# Exploring a minibinder for an AcrR-family regulator

The starting design is a 63-residue minibinder that lays two helices against a mostly helical surface of its target, a bacterial transcriptional regulator of the AcrR family. Nothing here rests on measurement: every structure and outcome is a computed prediction.

Target sequence: MAQRGRPRGFDRDHALRRAMELFWQVGYEGASLTALTTAMGITPPSLYAAFGDKEALFREAVGLYDRTEGAEADRALWTEPTARGAVREMLLANVAASTDPHKPSGCMIVLAAMTGPARGDQVRAFLAESRRTSAEALRRRLDDGRRSGELPPDTDIDTLAGFYVTVLHGLSIQARDGAGRAALAAVVEQAMRAWPAAGHPPADLVRAGAPTARAGRRPGGPSGP

Starting design: MKNFFFYPIPKGRLLAISEALSEELDKRFPNPKEYGKARRKFFTLLFKSGKKKVTFEELLEKV

The two are predicted to dock like this:
């Protein structure tokens, strides 16, 4: 009875990778159980026995994505010598992962559950939490840079992290829209031009009037004290 | 913070490690530049361990 026409098992790791690639390409709602089992090369009973259900399979697929496609970005964020370098290399790692021609474009964590039922959707909530965890990791690295003296002590860490998280997610969307690696790397370099300079203007420039314009001083203008 | 497997480590666990490390490094390195060097050394050692099981205390001793 058992094993009529098939071996007794399948390569679970291979099947999970195939599921991850499908979810990455078409999203959670776009991946029917039939499409999943076909891509994975297994039967529906085997999927349920090995992974539980579609949501459990998706959670495992996100975990695989994080530890494979997200690995270099994580390394960069935590180990680069400077916070500026950490942000730059994390963004470039995302560009590389998002633009590999042999893989789906963009980032699964950004793209896989952007649409679908809003209320009670645990998959969308799961990905939002994953994105929030990534944003917090970035915020932490920037705060460490402020604590270590690289960034000015008055740096608004929350706003700076929000800016680079916005860039990170936008790179994913543009990659999905067909932007190439070189173009997105140029966007990263532009984003790095926004990195904070010295936190305070020179005292002489702020005491008499804002150095807000390049208008020349007029003779007889207000004398500073 | 005990019994880590190195890489890959879930992002939430890295955040917990980072928070615990900050508490210890504040005690050991009040100078901001030395603090930053020790922090990066800790994470570099963490990621270089590969799949070798190490503990927070073992890594902290090496910074």

The binder's Leu14, Leu15, Ser18, Phe43 and Phe47 gather around target Trp78. On one side, binder Lys11 forms salt bridges with target Asp66 and Asp74. On the other, binder Asp26 and Tyr35 engage target Arg147, while binder Arg39 pairs with target Asp144.

Each design is made from, and compared with, the best one so far, called the parent.

## 1. F47Q

Binder Phe47, in the second helix, rests against target Asp74, Arg75, Trp78 and Thr79. Would F47Q be a step backward?

Result: Yes, predicted binding worsens, and the parent stays. The variant cannot be placed reliably, so its contacts are unknown. Polar glutamine is probably a poor substitute for a broad aromatic face.

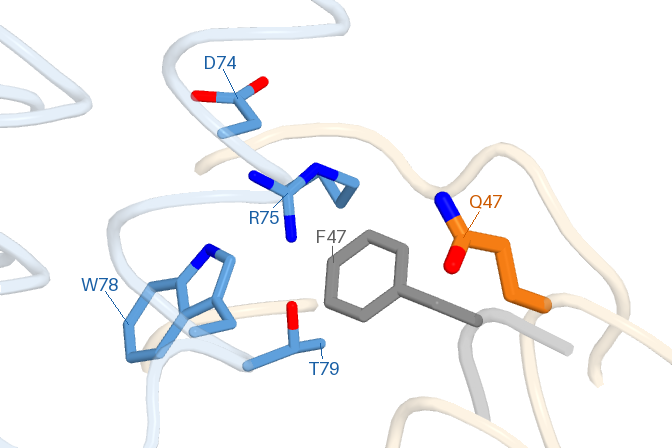
F47Q, with the old side chain in gray, the new one in orange, and target Asp74, Arg75, Trp78 and Thr79 in blue. Only one of the repeated predictions is pictured each time, with dashes for its possible hydrogen bonds; the discussion ignores those that don't recur across predictions.

## 2. F47R

This swap puts a positive charge in place of the same binder ring, beside target Asp74 and Arg75. Does the F47R variant hold on more tightly?

Result: Seemingly not; its predicted grip loosens, and the swap is dropped. Again no dependable pose emerges. Arginine might pair with target Asp74, but it gives up the ring and could be repelled by neighboring Arg75.

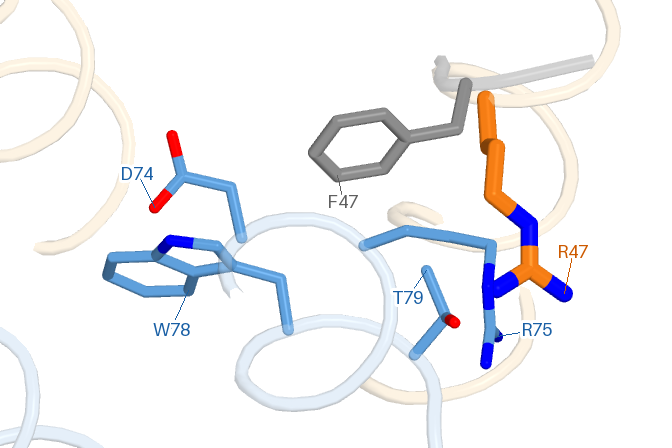
F47R laid onto the parent's pose, with target Asp74, Arg75, Trp78 and Thr79.

## 3. P10G

Binder Pro10 sits in the loop before the first helix and has no lasting contact with the target. Is P10G harmful or helpful?

Result: Helpful, the prediction suggests, and this becomes the parent. Gly10 only grazes target Asp66 and Arg67, but binder Lys11 gains a backbone hydrogen bond to Asp66 and contact with target Thr133. Binder Phe47 loses touch with target Trp78. Glycine's flexible backbone may let the neighboring lysine settle more favorably.

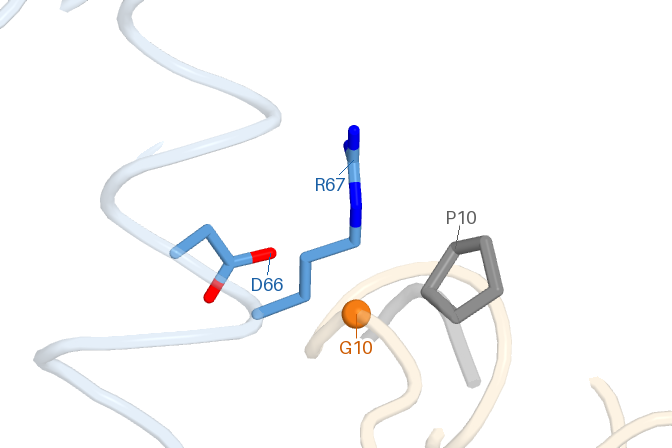
P10G beside target Asp66 and Arg67.

## 4. L14A, S18A, P32L and R39M

In the binder's first helix, Leu14 touches target Asp74 and Trp78, and Ser18 also meets Trp78. In its second, Pro32 touches target Ser148 and Arg39 pairs with target Asp144. What would you expect from all four swaps together?

Result: Expect much weaker binding, so the parent stays. No pose can be trusted. Trimming the leucine and removing a salt bridge could both be costly, but this design cannot assign blame to any one swap.

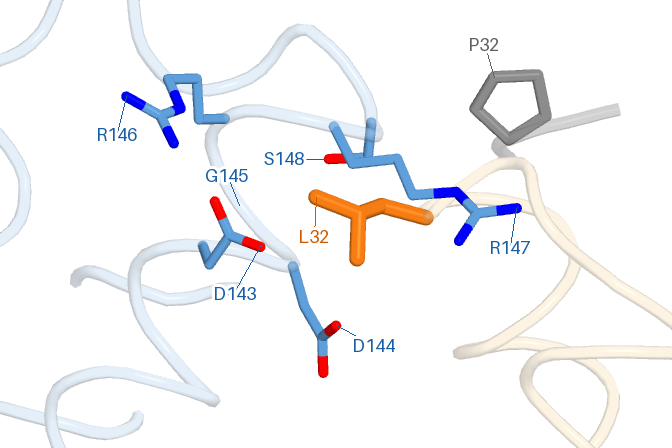
P32L laid onto the parent's pose, with the target stretch from Asp143 to Ser148.

## 5. K11F and E19P

Binder Lys11 bridges target Asp66 and Asp74 and lies along Thr133 and Ser134. Binder Glu19, also in the first helix, pairs with target Arg140. What would you expect K11F and E19P to do to binding, if anything?

Result: Weaken it greatly, by the prediction, and neither is kept. The variant finds no convincing placement. Both swaps remove charges that complement the target, and proline may also distort the helix.

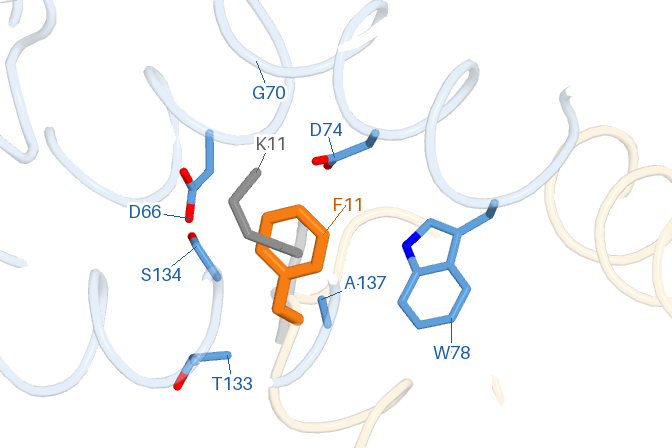
K11F among target residues including Asp66, Asp74, Thr133 and Ser134.

## 6. R40H

Binder Arg40, in the second helix, touches target Pro81 and lies near target Arg141. Would trading the parent for the R40H variant improve our hit?

Result: Yes, a predicted improvement, and the new parent. His40 keeps the Pro81 contact and hydrogen-bonds to the backbone of target Thr79. Binder Tyr35 gains a hydrogen bond to target Asp144 and contact with Ser148, while binder Arg39 bonds to the backbone of target Trp78. The gain likely reflects these bonds and less repulsion from Arg141.

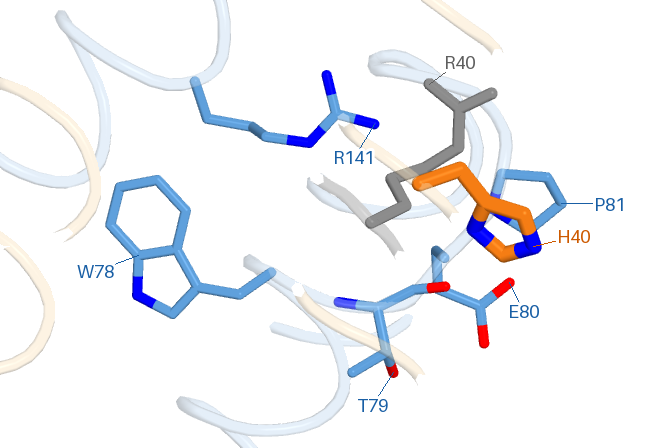
R40H with target Trp78, Thr79, Glu80, Pro81 and Arg141.

## 7. I9L

Binder Ile9, a loop residue, just brushes target Asp74. Would I9L be a step backward?

Result: No, the prediction is more like standing still, and the parent stays. Leu9 makes no persistent contact, and binder Phe47 loses touch with target Asp74. Exchanging similar hydrophobic side chains at the fringe probably matters little.

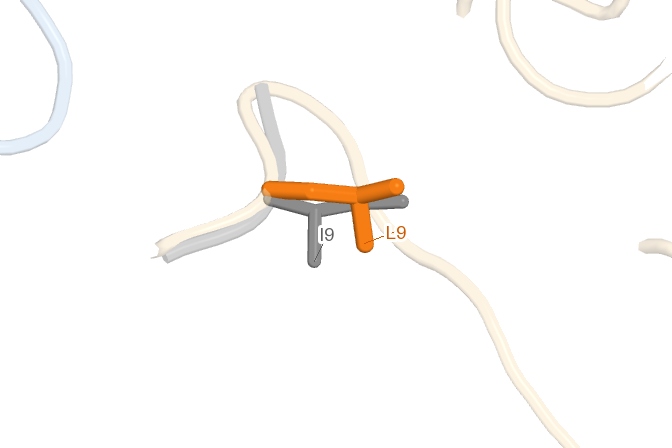
I9L, with no target residue near enough to draw.

## 8. G12S and S18A

In the binder's first helix, Gly12 grazes target Thr133, and Ser18 rests against target Trp78 and Arg140. Does the variant with G12S and S18A hold on more tightly?

Result: Seemingly yes, as modelled, and both swaps carry forward. The two positions keep their partners. Binder Leu15 and Tyr35 gain contact with target Ala137 and Asp144, respectively, and binder Arg39 trades its Asp144 salt bridge for a hydrogen bond to the backbone of target Glu80. Binder Lys11 and Phe47 lose packing against target Asp66 and Asp74, respectively.

Alanine favors helices and may suit the tryptophan's nonpolar face, though neither swap is tested alone.

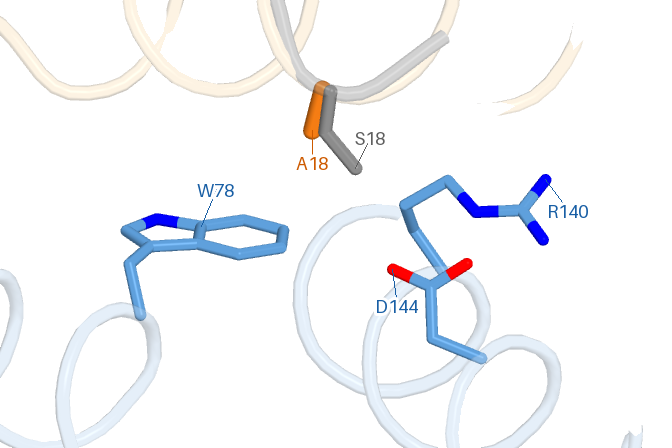
S18A with target Trp78, Arg140 and Asp144.

## 9. G10H and S22V

In the binder's loop, Gly10 lightly touches target Asp66 and Arg67. In its first helix, Ser22 skims target Arg140 and Asp144. Is G10H with S22V harmful or helpful?

Result: Neither, in the prediction, so the parent stays. His10 brushes Asp66, and Val22 settles against target Arg140 and Arg147. Binder Arg39 regains its salt bridge and Phe47 touches more of the target, but binder Lys11 and Tyr35 lose hydrogen bonds. The gains and losses may cancel.

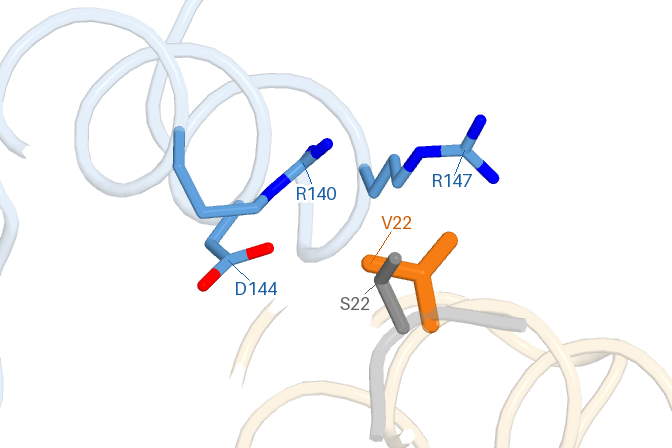
S22V with target Arg140, Asp144 and Arg147.

## 10. E19F, D26S, Y35R and F47Y

Binder Glu19 and Asp26 pair with target Arg140 and Arg147, respectively. Binder Tyr35 hydrogen-bonds to target Asp144 and leans on Arg147 and Ser148, while binder Phe47 meets target Arg75 and Thr79. What would you expect from these four swaps?

Result: Expect far weaker binding; none is kept. Phe19 lies against target Glu136 and Arg140, and Tyr47 hydrogen-bonds to the target backbone at Asp74 and Arg75. However, both salt bridges vanish, Ser26 hardly reaches Arg147, and Arg35 brings a like charge near it. The poorer charge match plausibly outweighs the new contacts.

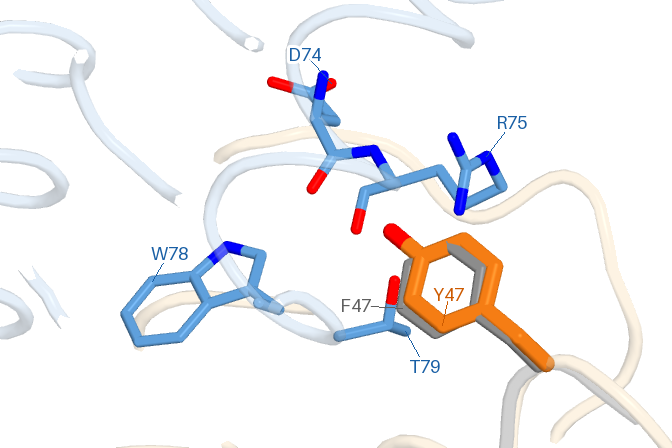
F47Y with target Asp74, Arg75, Trp78 and Thr79.

## 11. F47W

This swap enlarges the ring of binder Phe47, which touches target Arg75 and Thr79. What, if anything, should F47W do to binding strength?

Result: Probably nothing, by the prediction, and Phe47 stays. Trp47 additionally reaches target Asp74 and Trp78. Binder Lys11 gains packing against target Asp66 but loses its backbone hydrogen bond there, along with its Thr133 and Ser134 contacts. A larger aromatic ring seems to fit without any net benefit.

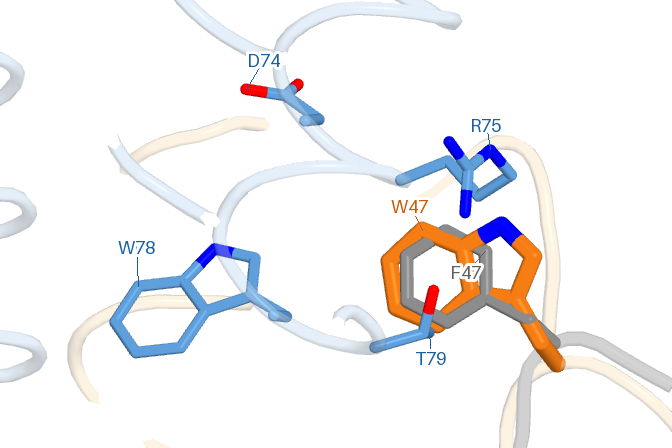
F47W with target Asp74, Arg75, Trp78 and Thr79.

## 12. P8L and R39A

Binder Pro8, in the loop, brushes target Arg67. Binder Arg39 hydrogen-bonds to the target backbone at Trp78 and Glu80 and lies against Arg141 and Asp144. Would adopting P8L and R39A improve our hit?

Result: No, a large predicted setback, with no reliable pose, and the parent stays. Losing the arginine's hydrogen bonds seems the likelier cause, despite its like-charged neighbor Arg141, but P8L may contribute.

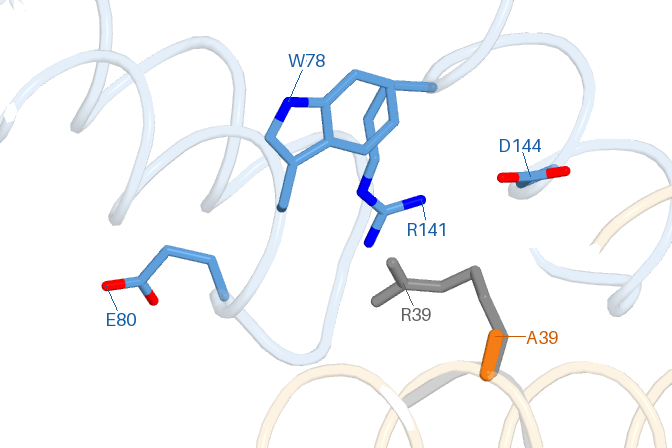
R39A laid onto the parent's pose, with target Trp78, Glu80, Arg141 and Asp144.

## 13. A18S, Y35P, F43M and F47K

Binder Ala18 and Phe43 both touch target Trp78, with Ala18 also meeting Arg140. Binder Tyr35 covers target Asp144, Arg147 and Ser148, and binder Phe47 meets target Arg75 and Thr79. Would these four swaps be a step backward?

Result: Yes, predicted binding worsens sharply, and all are discarded. No clear placement emerges. Three aromatic rings disappear and a proline enters the second helix, so both packing and folding may suffer.

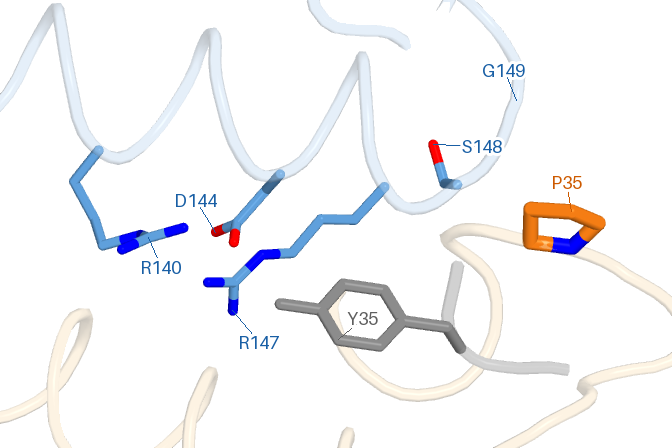
Y35P laid onto the parent's pose, with target Arg140, Asp144, Arg147, Ser148 and Gly149.

## 14. R28K

Binder Arg28, late in the first helix, has no regular partner on the target. Does the R28K variant hold on more tightly?

Result: Seemingly not; its predicted grip stays similar, and the parent is retained. Lys28 finds no partner either. Keeping the same charge away from the interface presumably changes little.

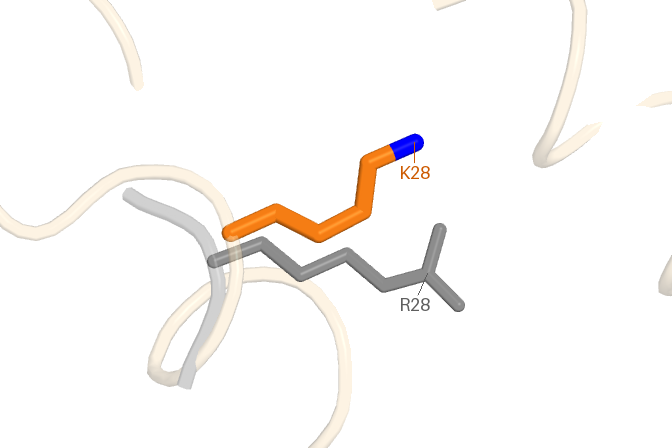
R28K, with no target residue near enough to draw.

## 15. F43Y

Binder Phe43, in the second helix, rests on target Trp78, and this swap adds a hydroxyl to its ring. Is F43Y harmful or helpful?

Result: Neither, as computed, so Phe43 stays. Tyr43 touches target Trp78 and Thr79. Binder Ser22 and Arg39 gain polar links to target Asp144, and binder Phe47 reaches Trp78, but Arg39 loses its bond to target Glu80. The retained ring probably does the same job as before.

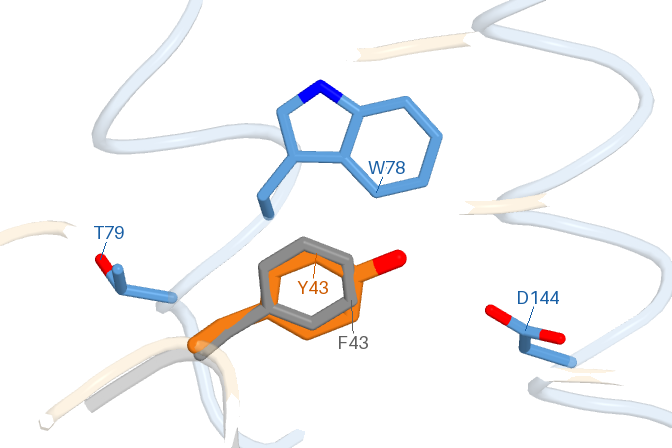
F43Y with target Trp78, Thr79 and Asp144.

## 16. P32L

Binder Pro32 sits near the start of the second helix, against target Ser148. What would you expect from P32L alone?

Result: Expect much weaker binding; the parent stays. The binder adopts a different pose, with Leu32 against target Trp78, Arg141 and Asp144. Proline may shape the start of the helix, or leucine may favor a competing placement. This swap could also explain part of the loss in design 4, although the parent differs.

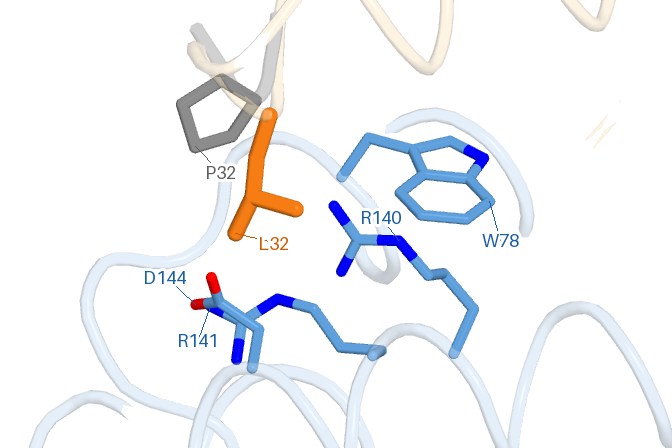
P32L, with the parent laid onto the variant's pose, beside target Trp78, Arg140, Arg141 and Asp144.

## 17. N3D, F5L, Y7F and S22A

The binder's loop residues Asn3, Phe5 and Tyr7 make no sustained target contact, while its Ser22 skims target Arg140 and Asp144. What would you expect these four swaps to do to binding, if anything?

Result: Strengthen it, by the prediction, and all four carry forward. Ala22 nestles against Arg140, binder Phe47 regains target Trp78, and the three loop positions still lack partners. Alanine may steady the helix and improve the fit, but indirect effects of the loop swaps cannot be excluded.

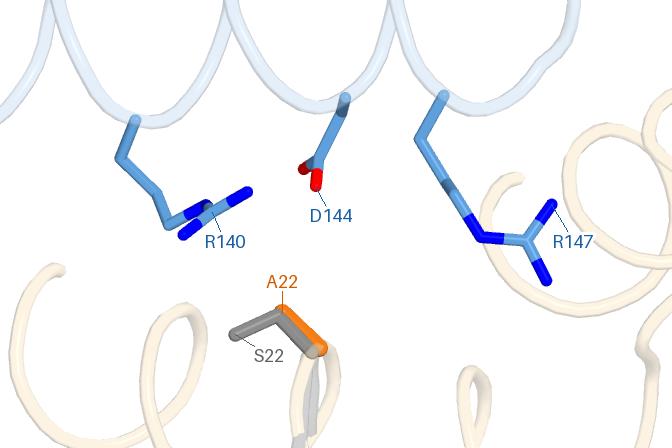
S22A with target Arg140, Asp144 and Arg147.

## 18. A18D

Binder Ala18 is tucked against target Trp78 and Arg140. Would replacing the parent with the A18D variant improve our hit?

Result: No, a predicted setback, and Ala18 stays. Asp18 hydrogen-bonds to Trp78 and forms a salt bridge with Arg140, but sits near the like charge of target Asp144. Although binder Lys11 and Tyr35 gain contacts, binder Glu19 loses its Arg140 salt bridge, Ala22 its packing there, and Phe29 its backbone hydrogen bond to target Arg147. The aspartate seems to compete for an arginine that is already paired, while adding repulsion.

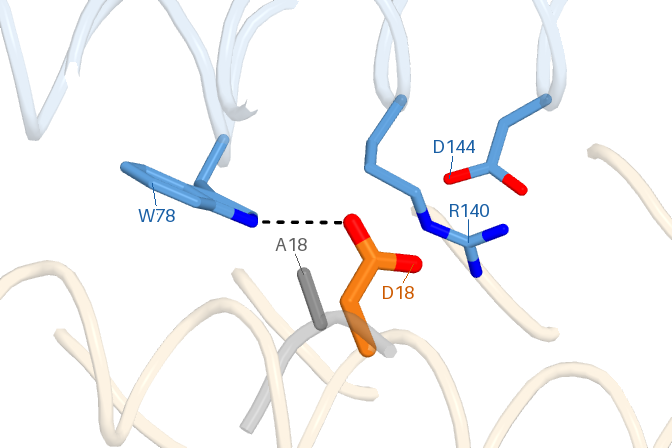
A18D with target Trp78, Arg140 and Asp144.

## The overall best design

Design 17 is the best overall and is predicted to bind far better than the start. It carries N3D, F5L, Y7F, P10G, G12S, S18A, S22A and R40H.

Final sequence: MKDFLFFPIGKSRLLAIAEALAEELDKRFPNPKEYGKARHKFFTLLFKSGKKKVTFEELLEKV

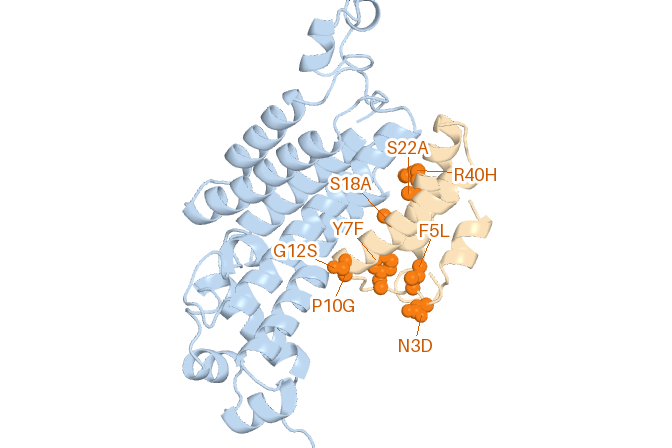
The whole final complex, with the target in pale blue, the binder in pale orange, and side chains that differ from the start as orange spheres.

## What this target wants from a binder

The predictions favor a nonpolar cluster around target Trp78, built from binder Leu14, Ala18 and aromatic rings at 43 and 47. Tyrosine at 43 or tryptophan at 47 does about as well as phenylalanine. Nearby, binder Leu15 and Ala22 lie against target Arg140.

Around this cluster they favor complementary charges: binder Lys11 for target Asp74, Glu19 for target Arg140, and Asp26 for target Arg147. Binder Tyr35 supplies a ring and a hydrogen bond to target Asp144, while binder Arg39 and His40 bond to the target backbone from Trp78 to Glu80. Glycine at binder position 10 and histidine at 40 each help as single swaps, whereas the alanines at 18 and 22 arrive only in combinations.

The predictions disfavor glutamine or arginine at binder position 47, aspartate at 18 and leucine in place of Pro32. Combinations that strip away salt bridges or put proline within a helix also fare badly. A new contact is worth having only if it outweighs the contacts it displaces.